The target is an HTH marR-type domain-containing protein.

Target sequence: MSDEESNLGAVPTHDQARRQIARYGLDADPQAVLVAVRLMAAGAQLDRASEVHFSRFGLSTGRYRLLTDLEDSDGEKAPSQLAKSLGVSRATITGLVNGLEREGLVARRASVEDGRGAVVVLTARGAQRLRDMAADHFARLQELVGGLAVDERGLFLDLLERITQRIGALTAE

Starting binder sequence: NEQAEQRVSWFLDDIEDALEDNGFSDEEIKDKLKKVKEVVLKDGDLEEFLKIFEDIDNPELVEELKELFINFREALEENQ

Computed backbone of the complex, before any changes:
Amino acid sequence: MSDEESNLGAVPTHDQARRQIARYGLDADPQAVLVAVRLMAAGAQLDRASEVHFSRFGLSTGRYRLLTDLEDSDGEKAPSQLAKSLGVSRATITGLVNGLEREGLVARRASVEDGRGAVVVLTARGAQRLRDMAADHFARLQELVGGLAVDERGLFLDLLERITQRIGALTAE
Amino acid sequence: NEQAEQRVSWFLDDIEDALEDNGFSDEEIKDKLKKVKEVVLKDGDLEEFLKIFEDIDNPELVEELKELFINFREALEENQ
């Protein structure tokens, strides 16, 4: 039993899934259930690990996503466009921008084209933060999946896509 | 002054955008923004701000409006 597994929380076992199905007198496939709940548990573990990871660079997952979205957009975007791109609320964007502005990584400017509203601008310091972290960041992502052979990575990407295409099974009605 | 006025303007824009995205009419938005502006000018607290939106039957929108106000007040205080 690896100590690294305990650091990221407990995951359900095949026996636990089997027992729960039997407890309720159901005729469900325990392996299918286990795949789904293990994926949910892994996602939660990765979310927590991502915060540790980005804190190393003085960021959070959300702040990193905002900075890279700005960089991909010629260095500036309106808050409403940031909220849409990142799939989060405007309040979330203003909180992220406030924090990033405090550190000098972004700035707010009045919109020239609109005449009203703010435009969030990636600063030179913000761009430098992304450059400074890039090698370490990508090396750690490569190490994260380093236990998978190249063909296994390709299969895993395909399997993830097939599962996420069915996300409506959990969100419908 | 100028920085505070600008942050108030951006806050009002954020409130307007949130209401527009949730299907409010121009007239409803104008009415809500007038009340928000009054609360801001008298340095009103969160409770006074949230009273403006008591009639909204959309808990997610109300929570977003609350967070916008909190973020706005934090930004003003940091520039003191």

Every structure and binding outcome described here comes from computational prediction, and none has been measured.

Suppose the template, meaning the best design so far, acquires R7K+A75F: which way would predicted binding move? Downward, most likely. In the starting binder, Arg7 on helix 1 forms a salt bridge with the target's Glu101 but also lies near its like-charged Arg108, while Ala75 on helix 4 just brushes the target's Asn98. Lysine keeps the charge and phenylalanine adds bulk, but the mutant has no reliable placement on the target, so neither can be singled out.

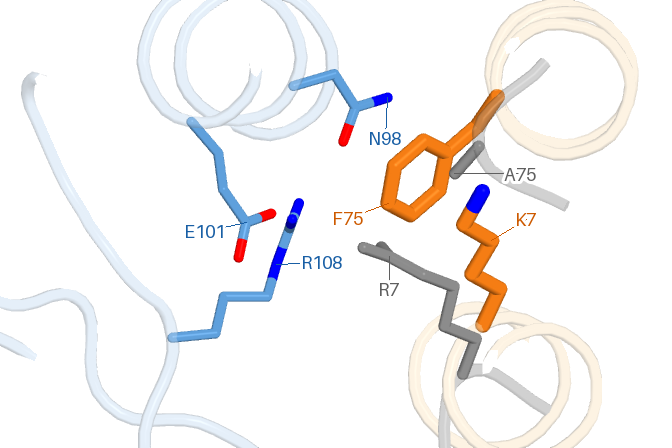
R7K+A75F beside the target's Asn98, Glu101 and Arg108, with old side chains in gray, new ones in orange and target residues in blue. The close-ups each come from a single predicted structure, whose polar contacts are dashed; the text counts only contacts that most of the models share.

What is the likely effect of Q6F? Likely a loss in binding. The binder's Gln6, on helix 1, has no lasting contact with the target, and with phenylalanine there the complex becomes uncertain. The contacts do not explain why.

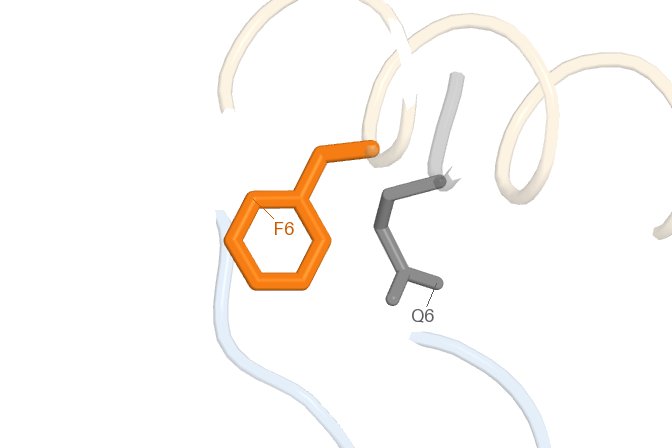
Q6F, with no target residue near enough to be drawn.

True or false: R7E+E64D would favor binding relative to the template? False; it is predicted to disfavor binding. The binder's Glu64, on helix 4, rests against the target's Ser89 and hydrogen-bonds to the backbone of its Arg90. The shorter aspartate may not reach that far, but the charge at position 7 reverses too, and no dependable arrangement emerges to separate the effects.

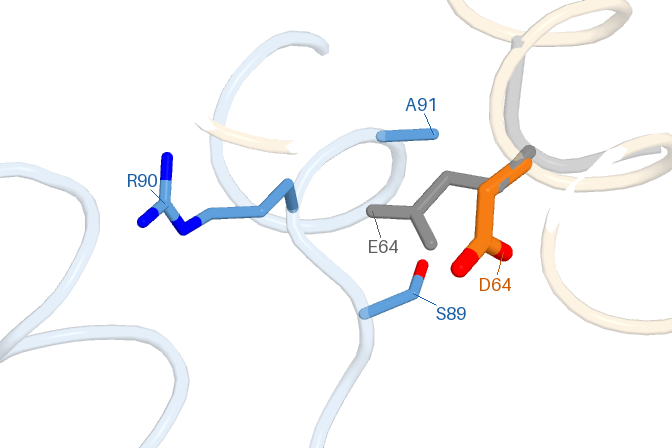
E64D near the target's Ser89, Arg90 and Ala91.

Is binding preserved in the W10F+D13G+E38K mutant? No, it is predicted to be reduced. On binder helix 1, Trp10 lies against the target's Arg108, Gly117 and Ala118, and Asp13 hydrogen-bonds to the Gly117 backbone; Glu38, on helix 2, has no regular partner. The mutant cannot be placed with confidence. A smaller ring covers less surface, and glycine removes a side chain and loosens helices, so either could contribute.

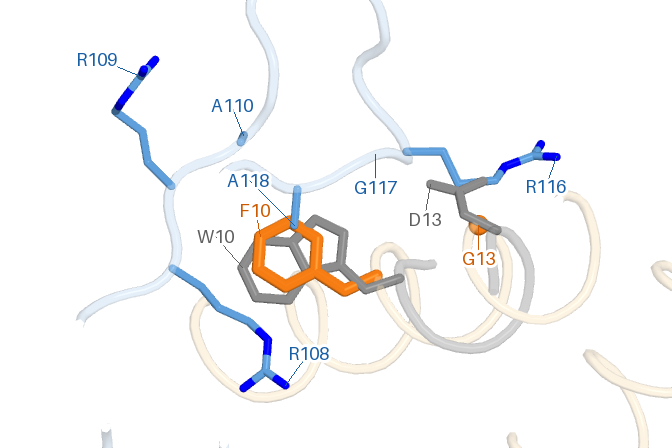
W10F+D13G near the target's Arg108, Arg116, Gly117 and Ala118.

If the template takes on W10M+D21E+N71R, where would predicted binding go? Probably down. The binder's Asp21, on helix 1, pairs with the target's Arg90, and its Asn71, on helix 4, hydrogen-bonds with the target's Ala91, Thr94 and Asn98. The mutant trades the broad ring at position 10 for a flexible chain and brings a long, positive side chain to an arginine-rich surface. Both are plausible costs, though the modelled complex is too uncertain to tell.

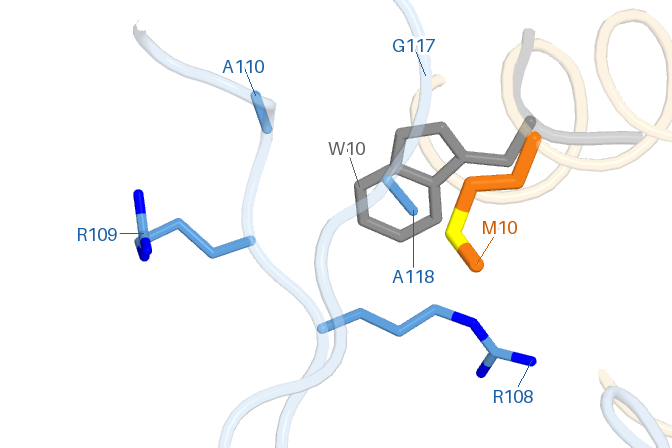
W10M, laid onto the template's pose, near the target's Arg108, Gly117 and Ala118.

What would A75K+E78Q probably do? Probably weaken binding. The binder's Glu78, on helix 4, lies against the target's Arg102 and forms a salt bridge with it. Glutamine cannot supply that charge, and lysine adds a positive one nearby. No convincing bound position remains.

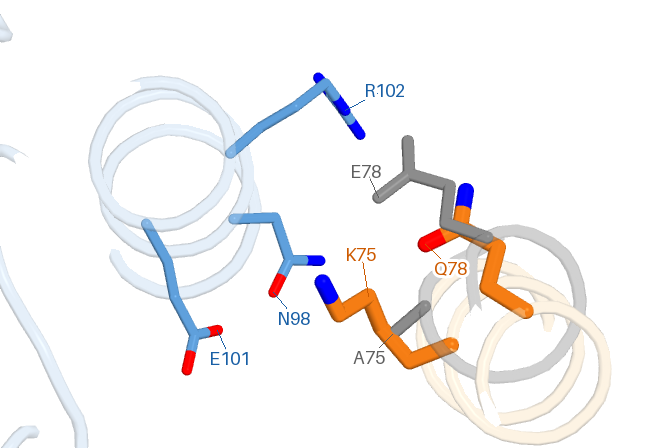
A75K+E78Q beside the target's Asn98, Glu101 and Arg102.

Is it true that D14E+D17Q would favor binding? No; the prediction is that it disfavors it. On binder helix 1, Asp14 grazes the target's Arg90 and Thr94, while Asp17 forms salt bridges with its Arg90 and Arg116. Both side chains grow longer and one loses its charge, but with the mutant's placement in doubt, the cause stays open.

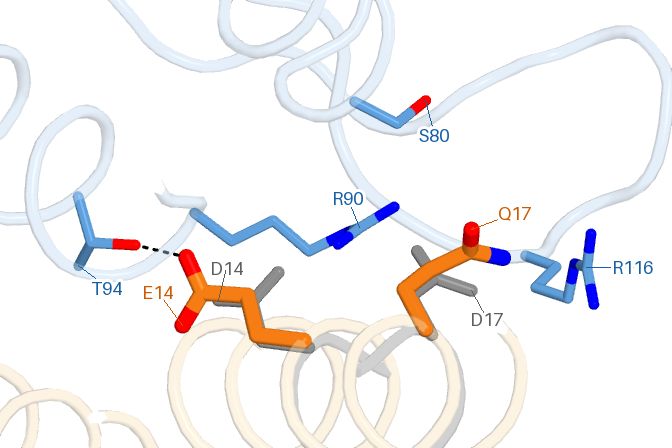
D14E+D17Q near the target's Ser80, Arg90, Thr94 and Arg116.

Does binding survive A75K alone? It is predicted to fall. The binder's Ala75 has only its faint contact with the target's Asn98 to lose, yet lysine leaves the complex unsettled. In this template, then, the replacement is unfavorable even with the binder's Glu78 intact, for reasons the contacts do not show.

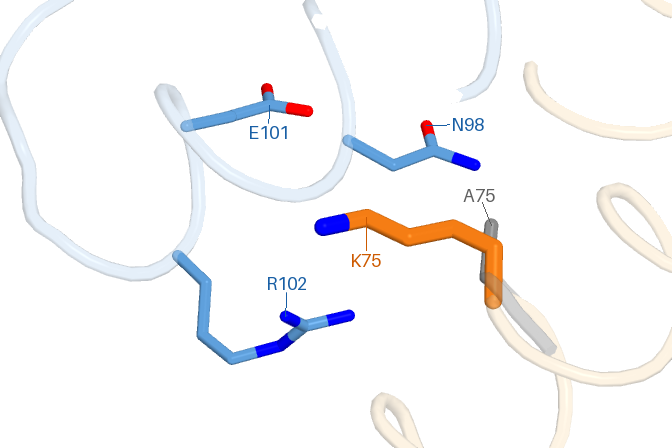
A75K beside the target's Asn98, Glu101 and Arg102.

Imagine the template with D17S+A75E+E78Y: which way would predicted binding move? Probably nowhere; it stays about flat. The binder's Ser17 and Tyr78 still touch the target's Arg90 and Arg102, respectively, but without salt bridges. Its new Glu75 meets the target's Asn98 and pairs with Arg102, at the price of sitting near Glu101. Gains and losses may cancel, and the template stays as it is.

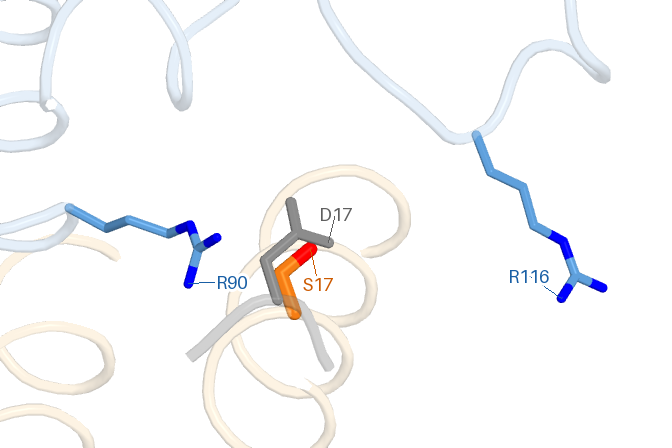
D17S near the target's Arg90 and Arg116.

What is the likely effect of A18S+L68F? Likely no real change. On binder helix 1, serine gives up the slight contact of Ala18 with the target's Arg90. On helix 4, Leu68 touches the target's Ala91 and Thr94, whereas phenylalanine touches Arg90 and Ala91. The hydrogen bond to the target's Thr94 passes from the binder's Asn71 to its Asp14, and its Glu64 gains one to the target's Ala91 backbone. This looks like an even exchange, and neither replacement is kept.

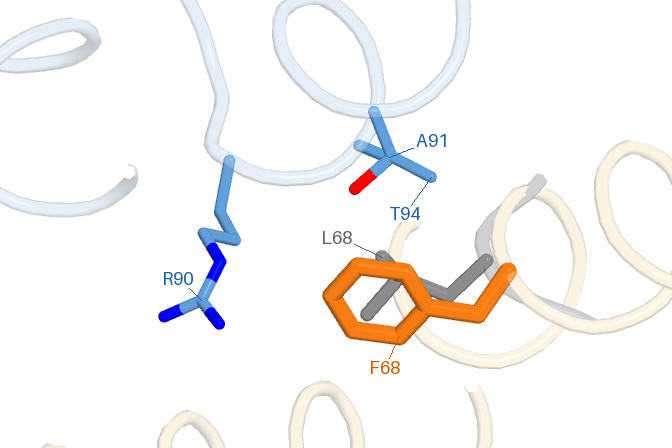
L68F near the target's Arg90, Ala91 and Thr94.

True or false: D13E+D17H+D21L would favor binding? False; binding is expected to suffer. The binder loses two acids that pair with the target's Arg90, and the acid that reaches the target's Gly117 backbone is lengthened. Stripping negative charge from opposite that arginine may explain why no trustworthy complex results, though no replacement is isolated.

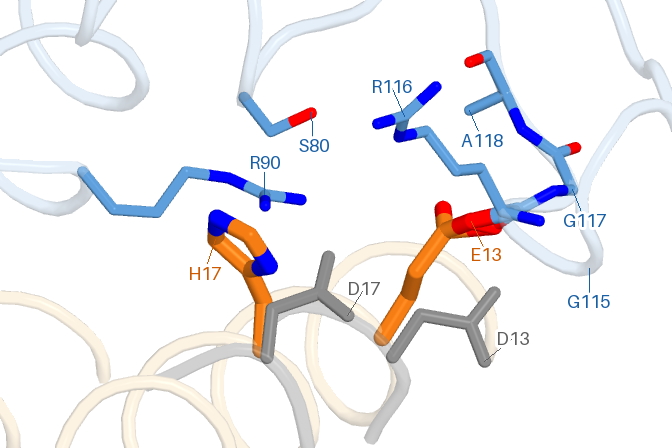
D13E+D17H near the target's Arg90, Arg116 and Gly117.

Is binding preserved in the I70L+N71L+A75K mutant? Preserved and improved, according to the prediction. The binder's Leu71 trades asparagine's hydrogen bonds for packing against the target's Thr94 and Gly95, where a methyl group and an exposed stretch of helix can suit a nonpolar side chain. The binder's Lys75 now forms a salt bridge with the target's Glu101, while position 70 has no steady contact before or after. The binder's Asp14 and Glu64 also gain hydrogen bonds, to the target's Thr94 and Ala91 backbone respectively.

Since A75K alone is unfavorable, its companions evidently matter, perhaps by reseating helix 4. All three replacements enter the template.

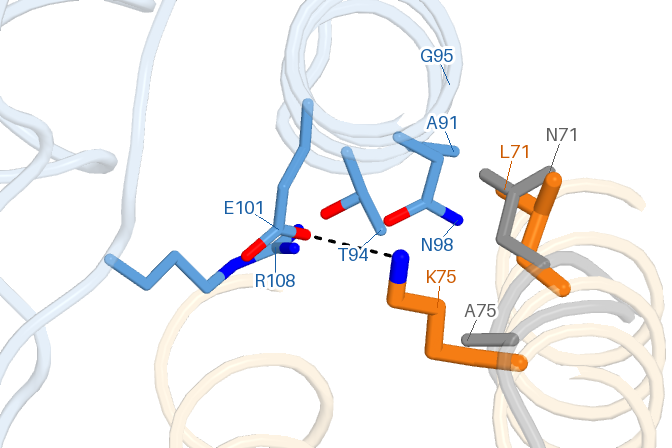
N71L+A75K near the target's Thr94, Gly95, Asn98 and Glu101.

Were this template to acquire D14F+E74G, where would predicted binding head? Downward, most likely. The binder's Asp14 has a salt bridge to the target's Arg90 and a hydrogen bond to its Thr94. Phenylalanine makes neither, though it nestles among the target's Pro79, Arg90, Ile93, Thr94 and Val97. Glycine at binder position 74 drops a light contact with the target's Arg102 and may weaken helix 4. The binder shifts, its Gln6 and Trp10 reach the target's Glu101, and its Arg7 loses that partner. Wider packing apparently fails to repay these losses.

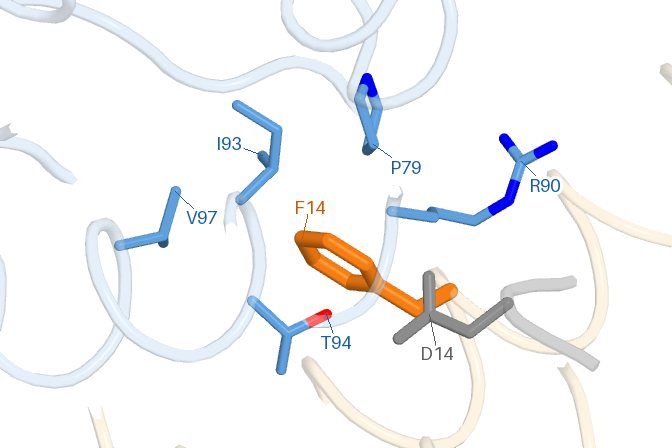
D14F among the target's Pro79, Arg90, Ile93, Thr94 and Val97.

What should we expect from R7E+N79L? Likely a large gain in binding. The binder's Arg7 pairs with the target's Glu101 but faces its Arg108; Glu7 turns that repulsion into a salt bridge with Arg108. Binder position 79 has no steady contact with either side chain, so the charge reversal is the likelier cause, although it is not isolated. R7E fares poorly in the earlier mutant, which carries E64D and lacks Lys75 to partner the target's Glu101; either difference may matter. Both replacements are carried forward.

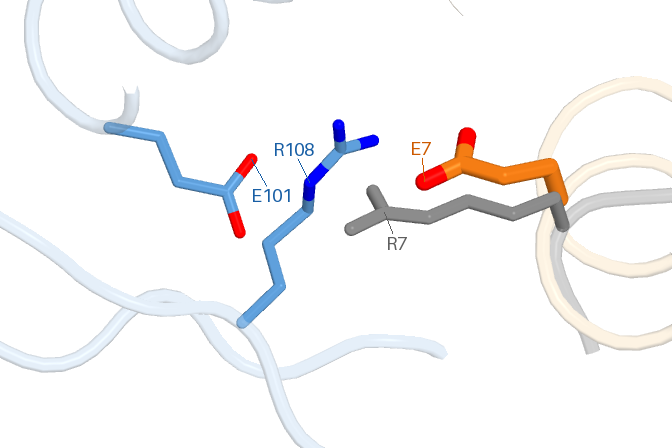
R7E beside the target's Glu101 and Arg108.

Is it true that D13W+E64V would favor binding? No; it is predicted to disfavor it strongly. In this template, the binder's Asp13 pairs with the target's Arg116, and its Glu64 hydrogen-bonds to the backbone of the target's Arg90 and Ala91. An acid suits such a spot, where backbone NH groups are typically exposed at the start of a helix. Tryptophan and valine cannot take over these roles, and the mutant finds no credible fit.

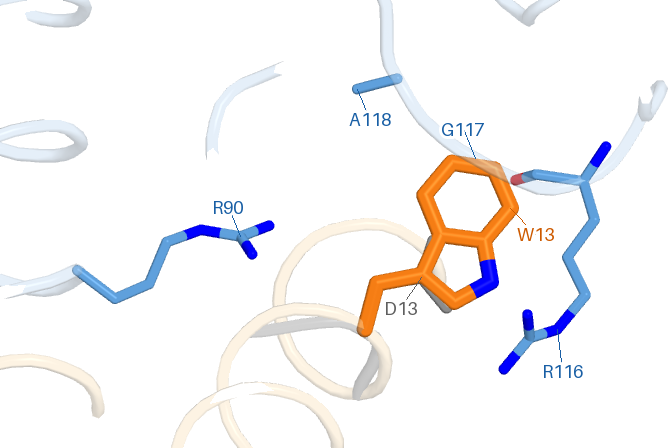
D13W, laid onto the template's pose, near the target's Arg90, Arg116, Gly117 and Ala118.

Is binding preserved when the current template receives Q6F? Preserved and, in the model, improved. Where the binder's Gln6 has no steady partner, Phe6 lies against the target's Arg108, Ala110 and Ala118, strand residues that offer a ring nonpolar surface. The binder's Trp10 leaves the target's Arg109, gains contact with its Pro79 and Val97, and hydrogen-bonds to its Thr94. The same replacement is unfavorable in the starting binder, so the benefit depends on the intervening changes, possibly on Glu7 engaging the target's Arg108. Q6F is kept.

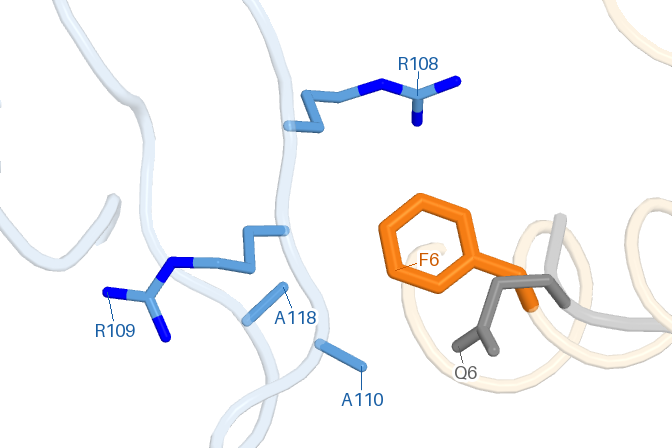
Q6F near the target's Arg108, Arg109, Ala110 and Ala118.

The best design overall carries Q6F+R7E+I70L+N71L+A75K+N79L. It has a confidently modelled interface and is predicted to bind far better than the starting binder.

Final binder sequence: NEQAEFEVSWFLDDIEDALEDNGFSDEEIKDKLKKVKEVVLKDGDLEEFLKIFEDIDNPELVEELKELFLLFREKLEELQ

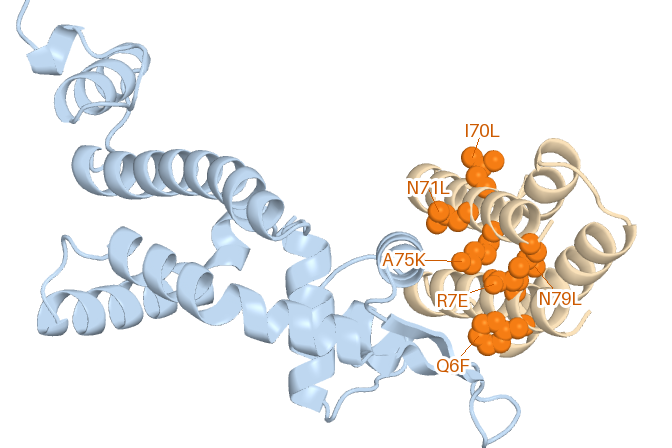
The whole final complex, with the target in pale blue, the binder in pale orange and side chains that differ from the start as orange spheres.

For this target, the predictions favor an interface carried by binder helices 1 and 4, with acids facing the target's arginines: Glu7 at Arg108, Asp14 and Asp17 at Arg90, and Glu74 and Glu78 at Arg102. The binder's Glu64 supplies hydrogen bonds to the backbone of the target's Arg90 and Ala91. Nonpolar contact comes from the binder's aromatic Phe6 and Trp10, around the target's Arg108 and Ala118, and from its Leu68 and Leu71, along the target's Ala91, Thr94 and Gly95.

The predictions disfavor mutants that shrink the binder's Trp10, shorten its Glu64, or put nonpolar side chains at positions 13, 14 or 64, though each such change comes with others. Positions 17, 68 and 78 show some tolerance. Phe6, and Lys75 opposite the target's Glu101, are favored only in suitable company, so a replacement that fails in one template can be worth trying in another.